User: A glutamate sits among aromatic side chains on one face of this target, a fibronectin type-III domain-containing protein from Caldanaerobacter subterraneus subsp. tengcongensis.

Target: MTVPDEPVGFWVESIPGNDHTLLLTWSETKGAKYYEIYLVSDSTYKFIASTDKLEYYVTNLSPNTKYTFALIAVNELGPSNFVTASSTTDRGGHHHHHH

Starting nanobody: QVQLVETGGGLVQAGGSLRLSCAASGNTSNINPMGWYRQAPGKQRELVAAIYIGGTAIYADSVQGRFTISRDNAKNAVYLQMNSLTPEDTAVYFCNARQLLGGRIPTFNLYWGQGTQVTVSS

Modelled complex:
Amino acid sequence: MTVPDEPVGFWVESIPGNDHTLLLTWSETKGAKYYEIYLVSDSTYKFIASTDKLEYYVTNLSPNTKYTFALIAVNELGPSNFVTASSTTDRGGHHHHHH
Amino acid sequence: QVQLVETGGGLVQAGGSLRLSCAASGNTSNINPMGWYRQAPGKQRELVAAIYIGGTAIYADSVQGRFTISRDNAKNAVYLQMNSLTPEDTAVYFCNARQLLGGRIPTFNLYWGQGTQVTVSS
Repeated sequence: MTVPDEPVGFWVESIPGNDHTLLLTWSETKGAKYYEIYLVSDSTYKFIASTDKLEYYVTNLSPNTKYTFALIAVNELGPSNFVTASSTTDRGGHHHHHH
Repeated sequence: QVQLVETGGGLVQAGGSLRLSCAASGNTSNINPMGWYRQAPGKQRELVAAIYIGGTAIYADSVQGRFTISRDNAKNAVYLQMNSLTPEDTAVYFCNARQLLGGRIPTFNLYWGQGTQVTVSS
């Protein structure tokens, strides 16, 4: 048994009409029991949450702001390497930006 | 370096309770999560419970509802309240802590206590 593989399919999406939330999604990862999500800022990784699901809503964010997140998979032997993805929250009080 | 010291193990009758404590000392920056593993003779070490700085806890299925993990972030201490104990809970319980090392490619250090024996008699 080894630590999990790096997660794949890690994606961050803005939510039209919600300028304070981003949706994180990823694929099921071989060897993983759960996942950990971090906020990345200036090479600092701040823990946000752990989950056994393949999606997570990050709330209480600033509007029209780019955020970078890191994701790892974890099992009894320890964590995988980090993978990262970024997106920008919707504009507050303006027309919505669609991808 | 981080040192982990466990206390609170011992002998208890089935149906009884014990509370384990673990304190981290040394360079304790960026420790997350902290938790407990256990190992019975002839078995692999298994996760019992882990708790994150924000208070989110994860439990093994076998202890869900009977064990409660808690954390004092100011003291870098973690506690495991073990209720409704059965002989199958008999094991050496190890405190565990994971430390995030920053930089361009962040990595983790894992730390283990020396373990404390929990024995549950029928």

How do they meet?

Reply: All structures and binding effects here are computed, with no experimental measurement behind them. Numbering is sequential along each chain, and every mutation is in the nanobody. The glutamate, target Glu36, takes a hydrogen bond from CDR2 Tyr52 and a salt bridge from CDR3 Arg98. Nearby, CDR3 covers target Tyr45, Ile72, Pro79 and Phe82. Each trial is compared with the template, the best design so far.

User: Rate Thr56 to Gln with Gly102 to Thr as positive, negative or null for affinity.

Reply: Positive, most likely, and both enter the template. In CDR2, Thr56 only grazes target Ser50, while the longer Gln hydrogen-bonds to its side chain and backbone. Thr102 in CDR3 adds a faint contact with target Ser43. Neither mutation is tested alone.

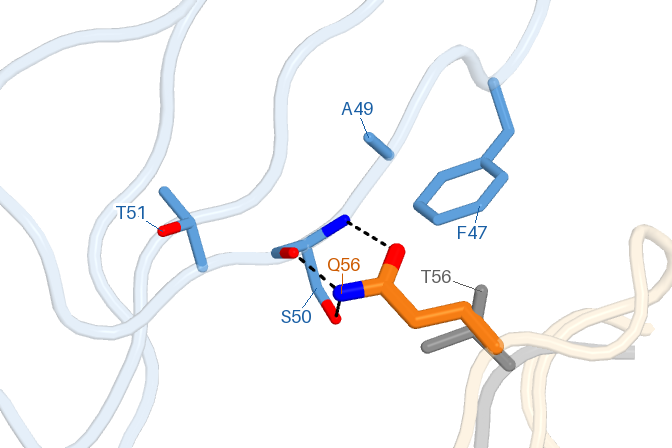
Thr56 to Gln near target Phe47 and Ser50, with the old side chain gray, the new one orange and target residues blue. The close-ups each come from a single predicted structure, whose polar contacts are dashed; the text counts only contacts that most of the models share.

User: Suppose Tyr52 to Glu, Ile58 to Leu and Pro106 to Glu were present. Would this be a poorer binder?

Reply: Yes, a far poorer one is predicted, with no reliable pose. The original residues cover target Phe47, Tyr34 and Phe82, respectively. Glu52 might repel target Glu36, but any of the three could contribute.

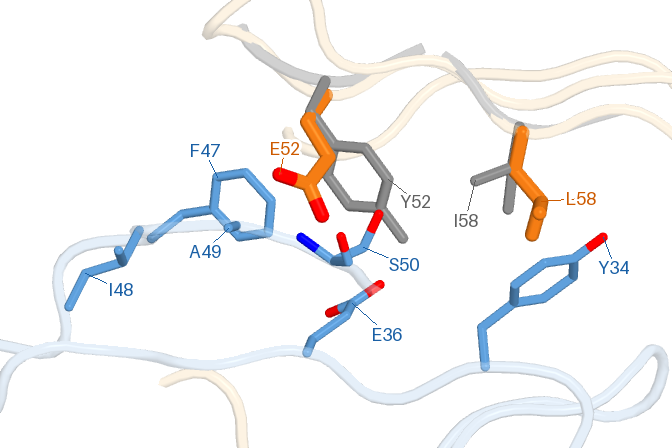
Tyr52 to Glu and Ile58 to Leu, overlaid on the earlier pose near target Tyr34, Glu36 and Phe47.

User: How's binding affected by Phe108 to Leu?

Reply: Very negatively, by prediction. This CDR3 ring rests against target Ile72, Pro79 and Phe82, and Leu yields no dependable pose. Being hydrophobic seems insufficient without the ring's size and shape.

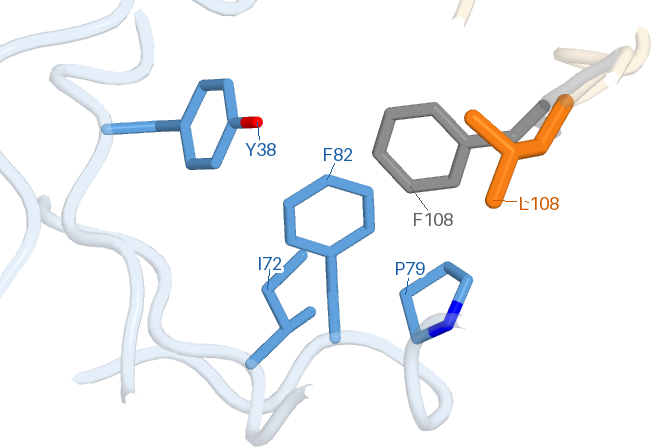
Phe108 to Leu, overlaid on the earlier pose near target Ile72, Pro79 and Phe82.

User: Does Gln56 to Arg improve binding?

Reply: No, it's predicted to be roughly neutral, so Gln stays. Arg still hydrogen-bonds to target Ser50 but loses the bond to its backbone. It also reaches target Thr51, and nanobody Arg98 gains a bond to target Tyr38. Either long polar side chain seems to serve.

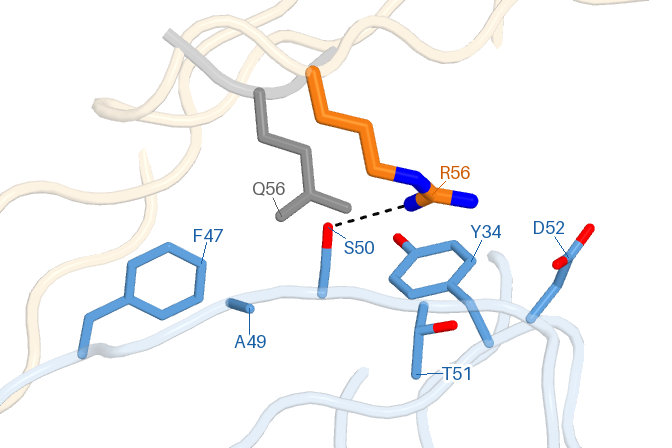
Gln56 to Arg near target Ser50 and Thr51.

User: Rate Gln56 to Thr, Ile58 to Thr and Thr102 to Pro together.

Reply: Negative, most likely. Thr56 gives up the hydrogen bonds to target Ser50, Thr58 loses target Tyr34, and Pro102 loses its light touch on target Ser43. The losses may add up.

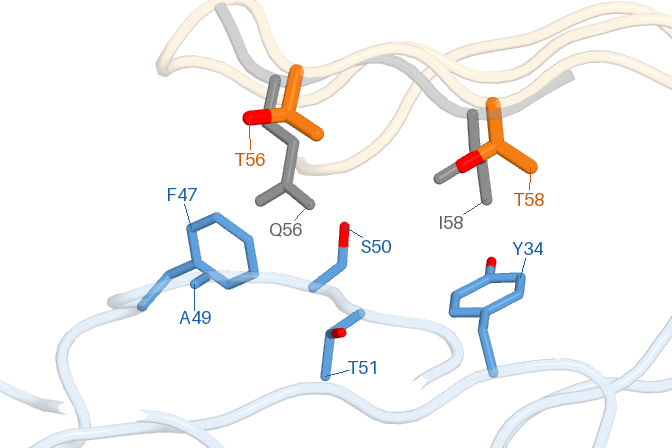
Gln56 to Thr and Ile58 to Thr near target Tyr34 and Ser50.

User: Suppose we had Pro33 to Val, Tyr52 to Asn and Gly103 to Arg. Would binding be poorer?

Reply: Yes, far poorer in the prediction, and the pose is uncertain. Pro33 in CDR1 and Gly103 in CDR3 only brush the target, so losing Tyr52's ring over target Glu36 and Phe47 is the natural suspect, though it isn't isolated.

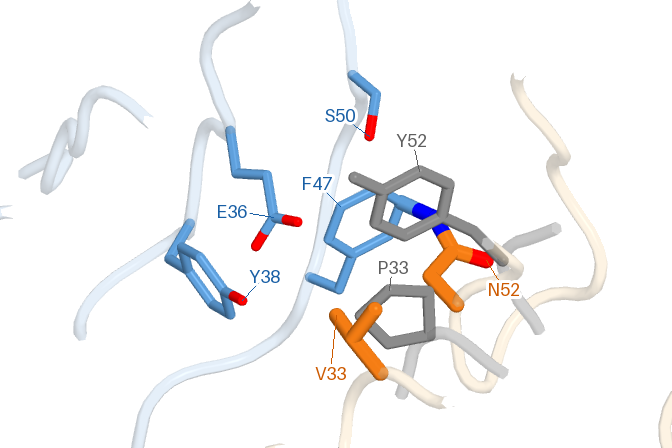
Tyr52 to Asn and Pro33 to Val near target Glu36, Tyr38 and Phe47.

User: How's binding affected by Tyr52 to Phe, Ile58 to Ser and Leu110 to Phe?

Reply: Negatively, as modelled, with no trustworthy pose. Phe52 lacks the hydroxyl that bonds to target Glu36, and Ser58 offers target Tyr34 less surface. Leu110 in CDR3 only skims target Leu77, so its share is unclear.

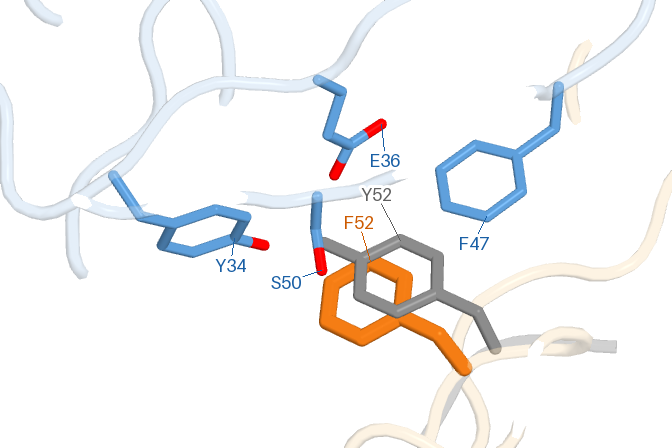
Tyr52 to Phe near target Glu36 and Phe47.

User: Does Leu110 to Gln improve binding?

Reply: Yes, it's predicted to, and it joins the template. A glancing contact with target Leu77 becomes a hydrogen bond to that residue's backbone, which an amide can make and a hydrocarbon cannot.

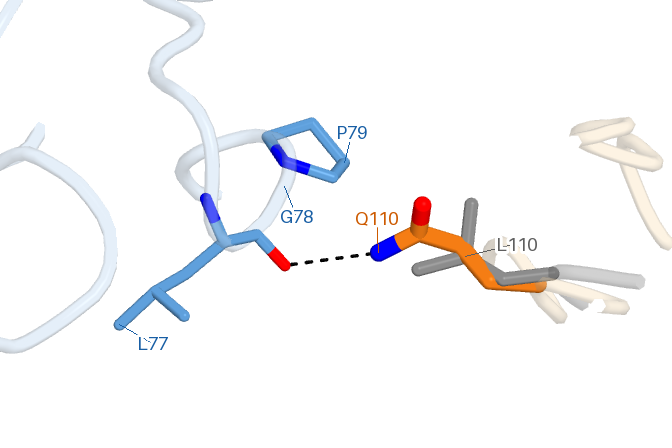
Leu110 to Gln near target Leu77, Gly78 and Pro79.

User: Rate Tyr52 to Leu.

Reply: Strongly negative, most likely. This change alone leaves no convincing pose. Leu has neither a hydroxyl for target Glu36 nor a flat ring for target Phe47, and both may matter.

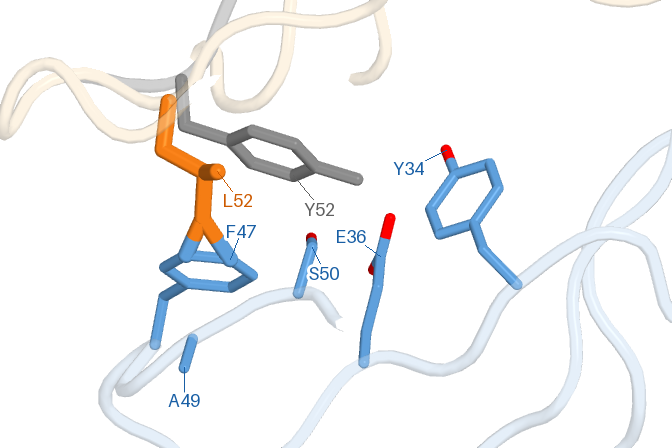
Tyr52 to Leu near target Glu36 and Phe47.

User: Suppose Pro106 to Gly were present. Would the binder be poorer?

Reply: Yes, it's expected to be much poorer, with no settled pose. Pro106 lies against target Tyr45 and Phe82. In this template, Gly removes that packing and may loosen CDR3.

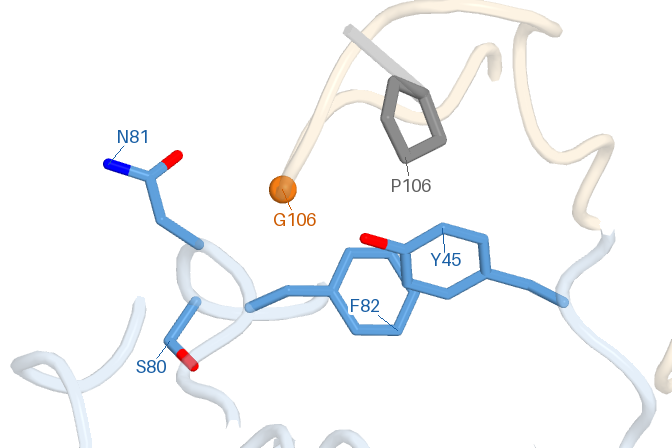
Pro106 to Gly, overlaid on the earlier pose near target Tyr45 and Phe82.

User: How's binding affected by Arg98 to Pro?

Reply: Very negatively, the prediction says, and no firm pose emerges. Arg98 pairs with target Glu36 and leans on target Pro79. Proline cannot form that salt bridge and may distort the base of CDR3.

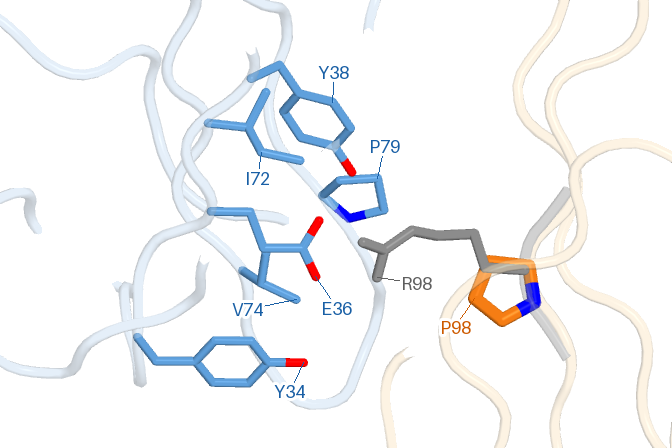
Arg98 to Pro, overlaid on the earlier pose near target Glu36 and Pro79.

User: Does Leu100 to Phe improve binding?

Reply: No, predicted binding is far worse. In CDR3, Leu100 touches target Phe82, while Phe also reaches target Tyr38, Tyr45 and Ile72. Framework contacts rearrange, and nanobody Tyr52 and Gln56 stop packing against target Ser50. The contacts don't readily explain so large a drop.

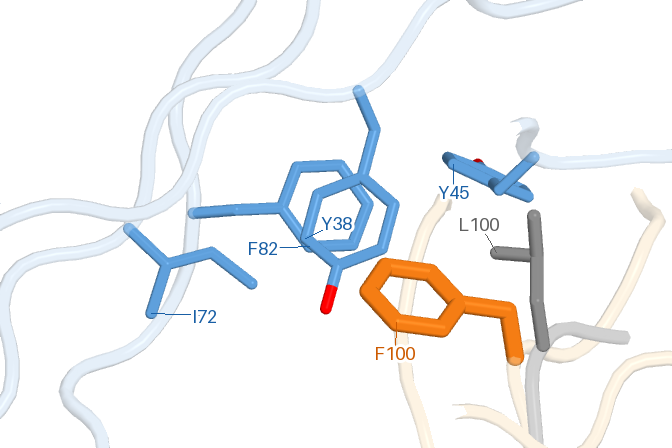
Leu100 to Phe near target Tyr38, Tyr45, Ile72 and Phe82, with the old binder overlaid on the new pose.

User: Rate Pro106 to Leu.

Reply: Negative, most likely. Leu keeps target Tyr45 and Phe82 and adds Tyr38, but nanobody Phe108 shifts from target Phe82 to Tyr38. The extra bulk may displace that neighbour.

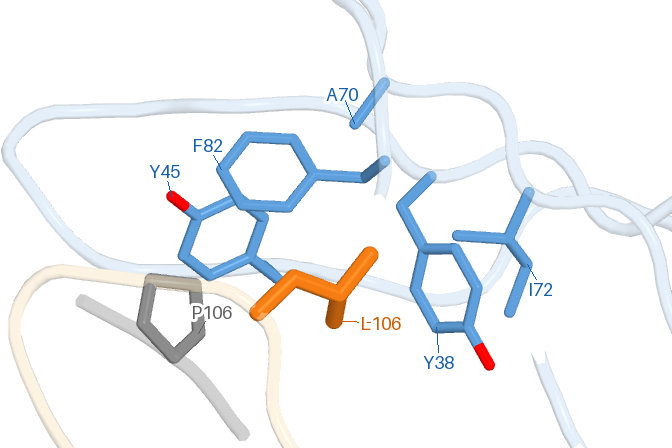
Pro106 to Leu near target Tyr38, Tyr45 and Phe82.

User: Suppose Ile58 to Asn, Leu100 to Phe and Pro106 to Gly came together. Would the binder be poorer?

Reply: No, a better one is predicted, and all three enter the template. The pose shifts. Asn58 keeps target Tyr34 and adds a hydrogen bond to target Ser50, while Gln56 loses its bond to that serine's backbone. Phe100 spreads across target Tyr38, Tyr45, Ile72 and Phe82, and Gly106 trades side-chain packing for a backbone-to-backbone bond with Phe82.

Phe100 and Gly106 each do badly alone. Perhaps glycine makes room for the ring, which replaces proline's packing, but Asn58 could also be decisive.

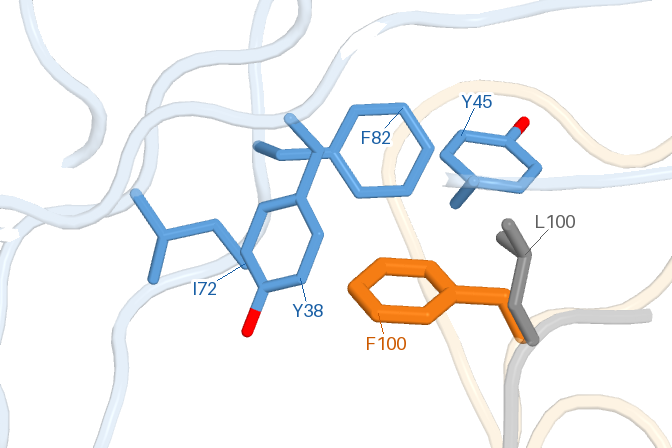
Leu100 to Phe near target Tyr38, Tyr45, Ile72 and Phe82, with the old binder overlaid on the new pose.

User: How's binding affected by Gly106 to Phe?

Reply: Negatively, by prediction. The ring contacts target Val40, Tyr45 and Phe82, but the backbone bond to Phe82 disappears. Nanobody Phe100 also loses Phe82, and nanobody Arg104 loses its backbone bond to Tyr45. The two rings may compete for space.

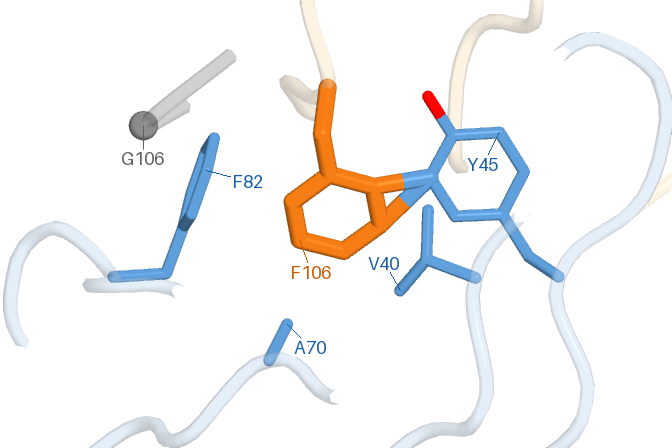
Gly106 to Phe near target Val40, Tyr45 and Phe82, with the old binder overlaid on the new pose.

User: Does Phe100 to Arg with Phe108 to Tyr improve binding?

Reply: No, modelled binding is much worse, in a different pose. Arg100 leaves the hydrophobic patch for target Phe47. Tyr108 bonds to target Glu36 and keeps Pro79, but loses Ile72 and Phe82. The patch seems to favor nonpolar partners.

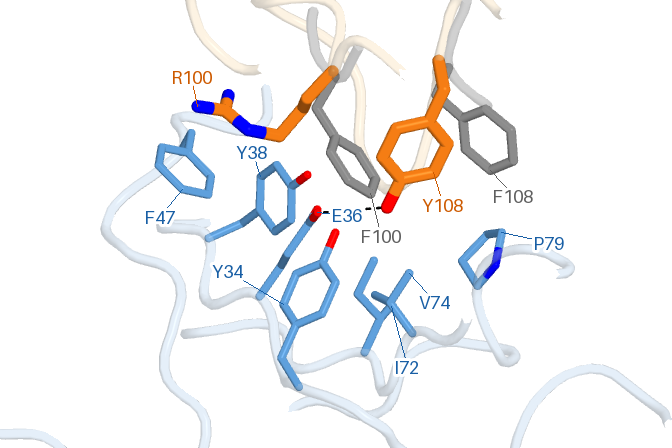
Phe108 to Tyr and Phe100 to Arg near target Glu36, Phe47 and Ile72, with the old binder overlaid on the new pose.

User: Rate Tyr52 to Phe, Leu101 to Val and Gly106 to Phe together.

Reply: Strongly negative, most likely, with no credible pose. Phe106 already hurts alone, and Phe52 cannot hydrogen-bond to target Glu36. Leu101 in CDR3 hardly meets target Tyr45, so Val's role is unclear.

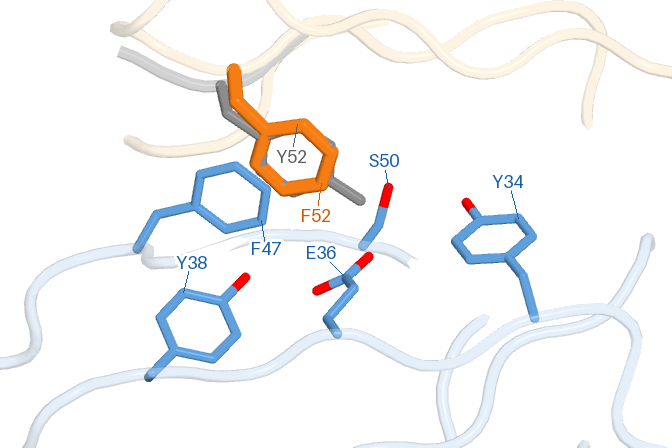
Tyr52 to Phe near target Glu36 and Phe47.

User: Suppose we had Pro33 to Glu, Tyr52 to Asn and Thr102 to Arg. Would binding be poorer?

Reply: Yes, far poorer as computed, and the pose is unresolved. Tyr52's ring goes, Glu33 might put like charge beside target Glu36, and Arg102 replaces a small residue resting on target Ser43. Their effects can't be separated.

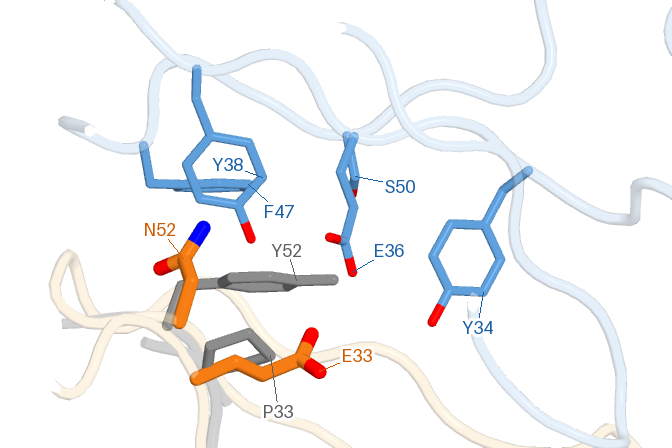
Tyr52 to Asn and Pro33 to Glu, overlaid on the earlier pose near target Glu36, Tyr38 and Phe47.

User: How's binding affected by Tyr52 to Phe, Phe100 to Met and Thr102 to Ser?

Reply: Very negatively, in the prediction. Phe52 keeps its packing but loses the hydrogen bond to target Glu36. Met100 misses target Ile72, as does nanobody Phe108, while Ser102 retains target Ser43. The lost bond and thinner packing plausibly both count.

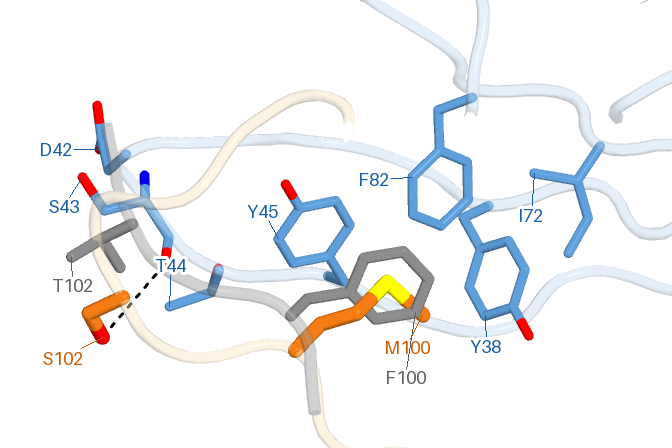
Phe100 to Met and Thr102 to Ser near target Ser43, Tyr45, Ile72 and Phe82.

User: Which design comes out best?

Reply: The template carrying Gln56, Asn58, Phe100, Thr102, Gly106 and Gln110. It is predicted to bind far better than the start, with moderate confidence in its interface.

Its sequence: QVQLVETGGGLVQAGGSLRLSCAASGNTSNINPMGWYRQAPGKQRELVAAIYIGGQANYADSVQGRFTISRDNAKNAVYLQMNSLTPEDTAVYFCNARQFLTGRIGTFNQYWGQGTQVTVSS

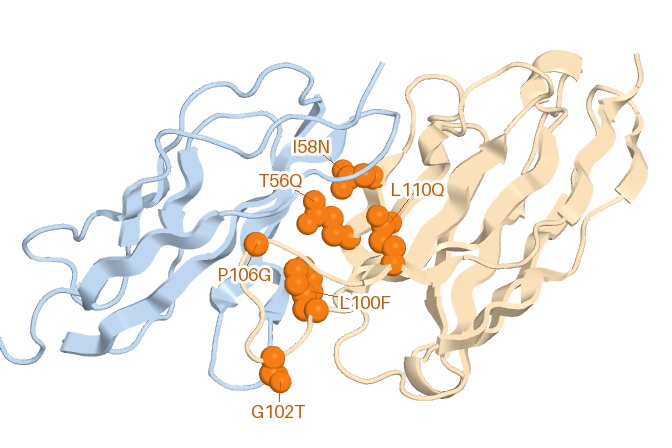
The final complex, target pale blue and nanobody pale orange, with side chains that differ from the start as orange spheres.

User: What does this target want from a binder?

Reply: The predictions favor Tyr52 and Arg98 as hydrogen-bonding and charged partners for target Glu36, and nonpolar rings at 100 and 108 over target Ile72 and Phe82. Phe100 helps only in the company of Gly106 and Asn58. Around the rim, they favor polar side chains at 56 and 58 for target Ser50, and Gln110, although its bond to target Leu77 is not evident in the final pose.

They disfavor replacing Tyr52, putting proline at 98, shrinking Phe108, adding bulk at 106, or introducing Phe100 or Gly106 alone.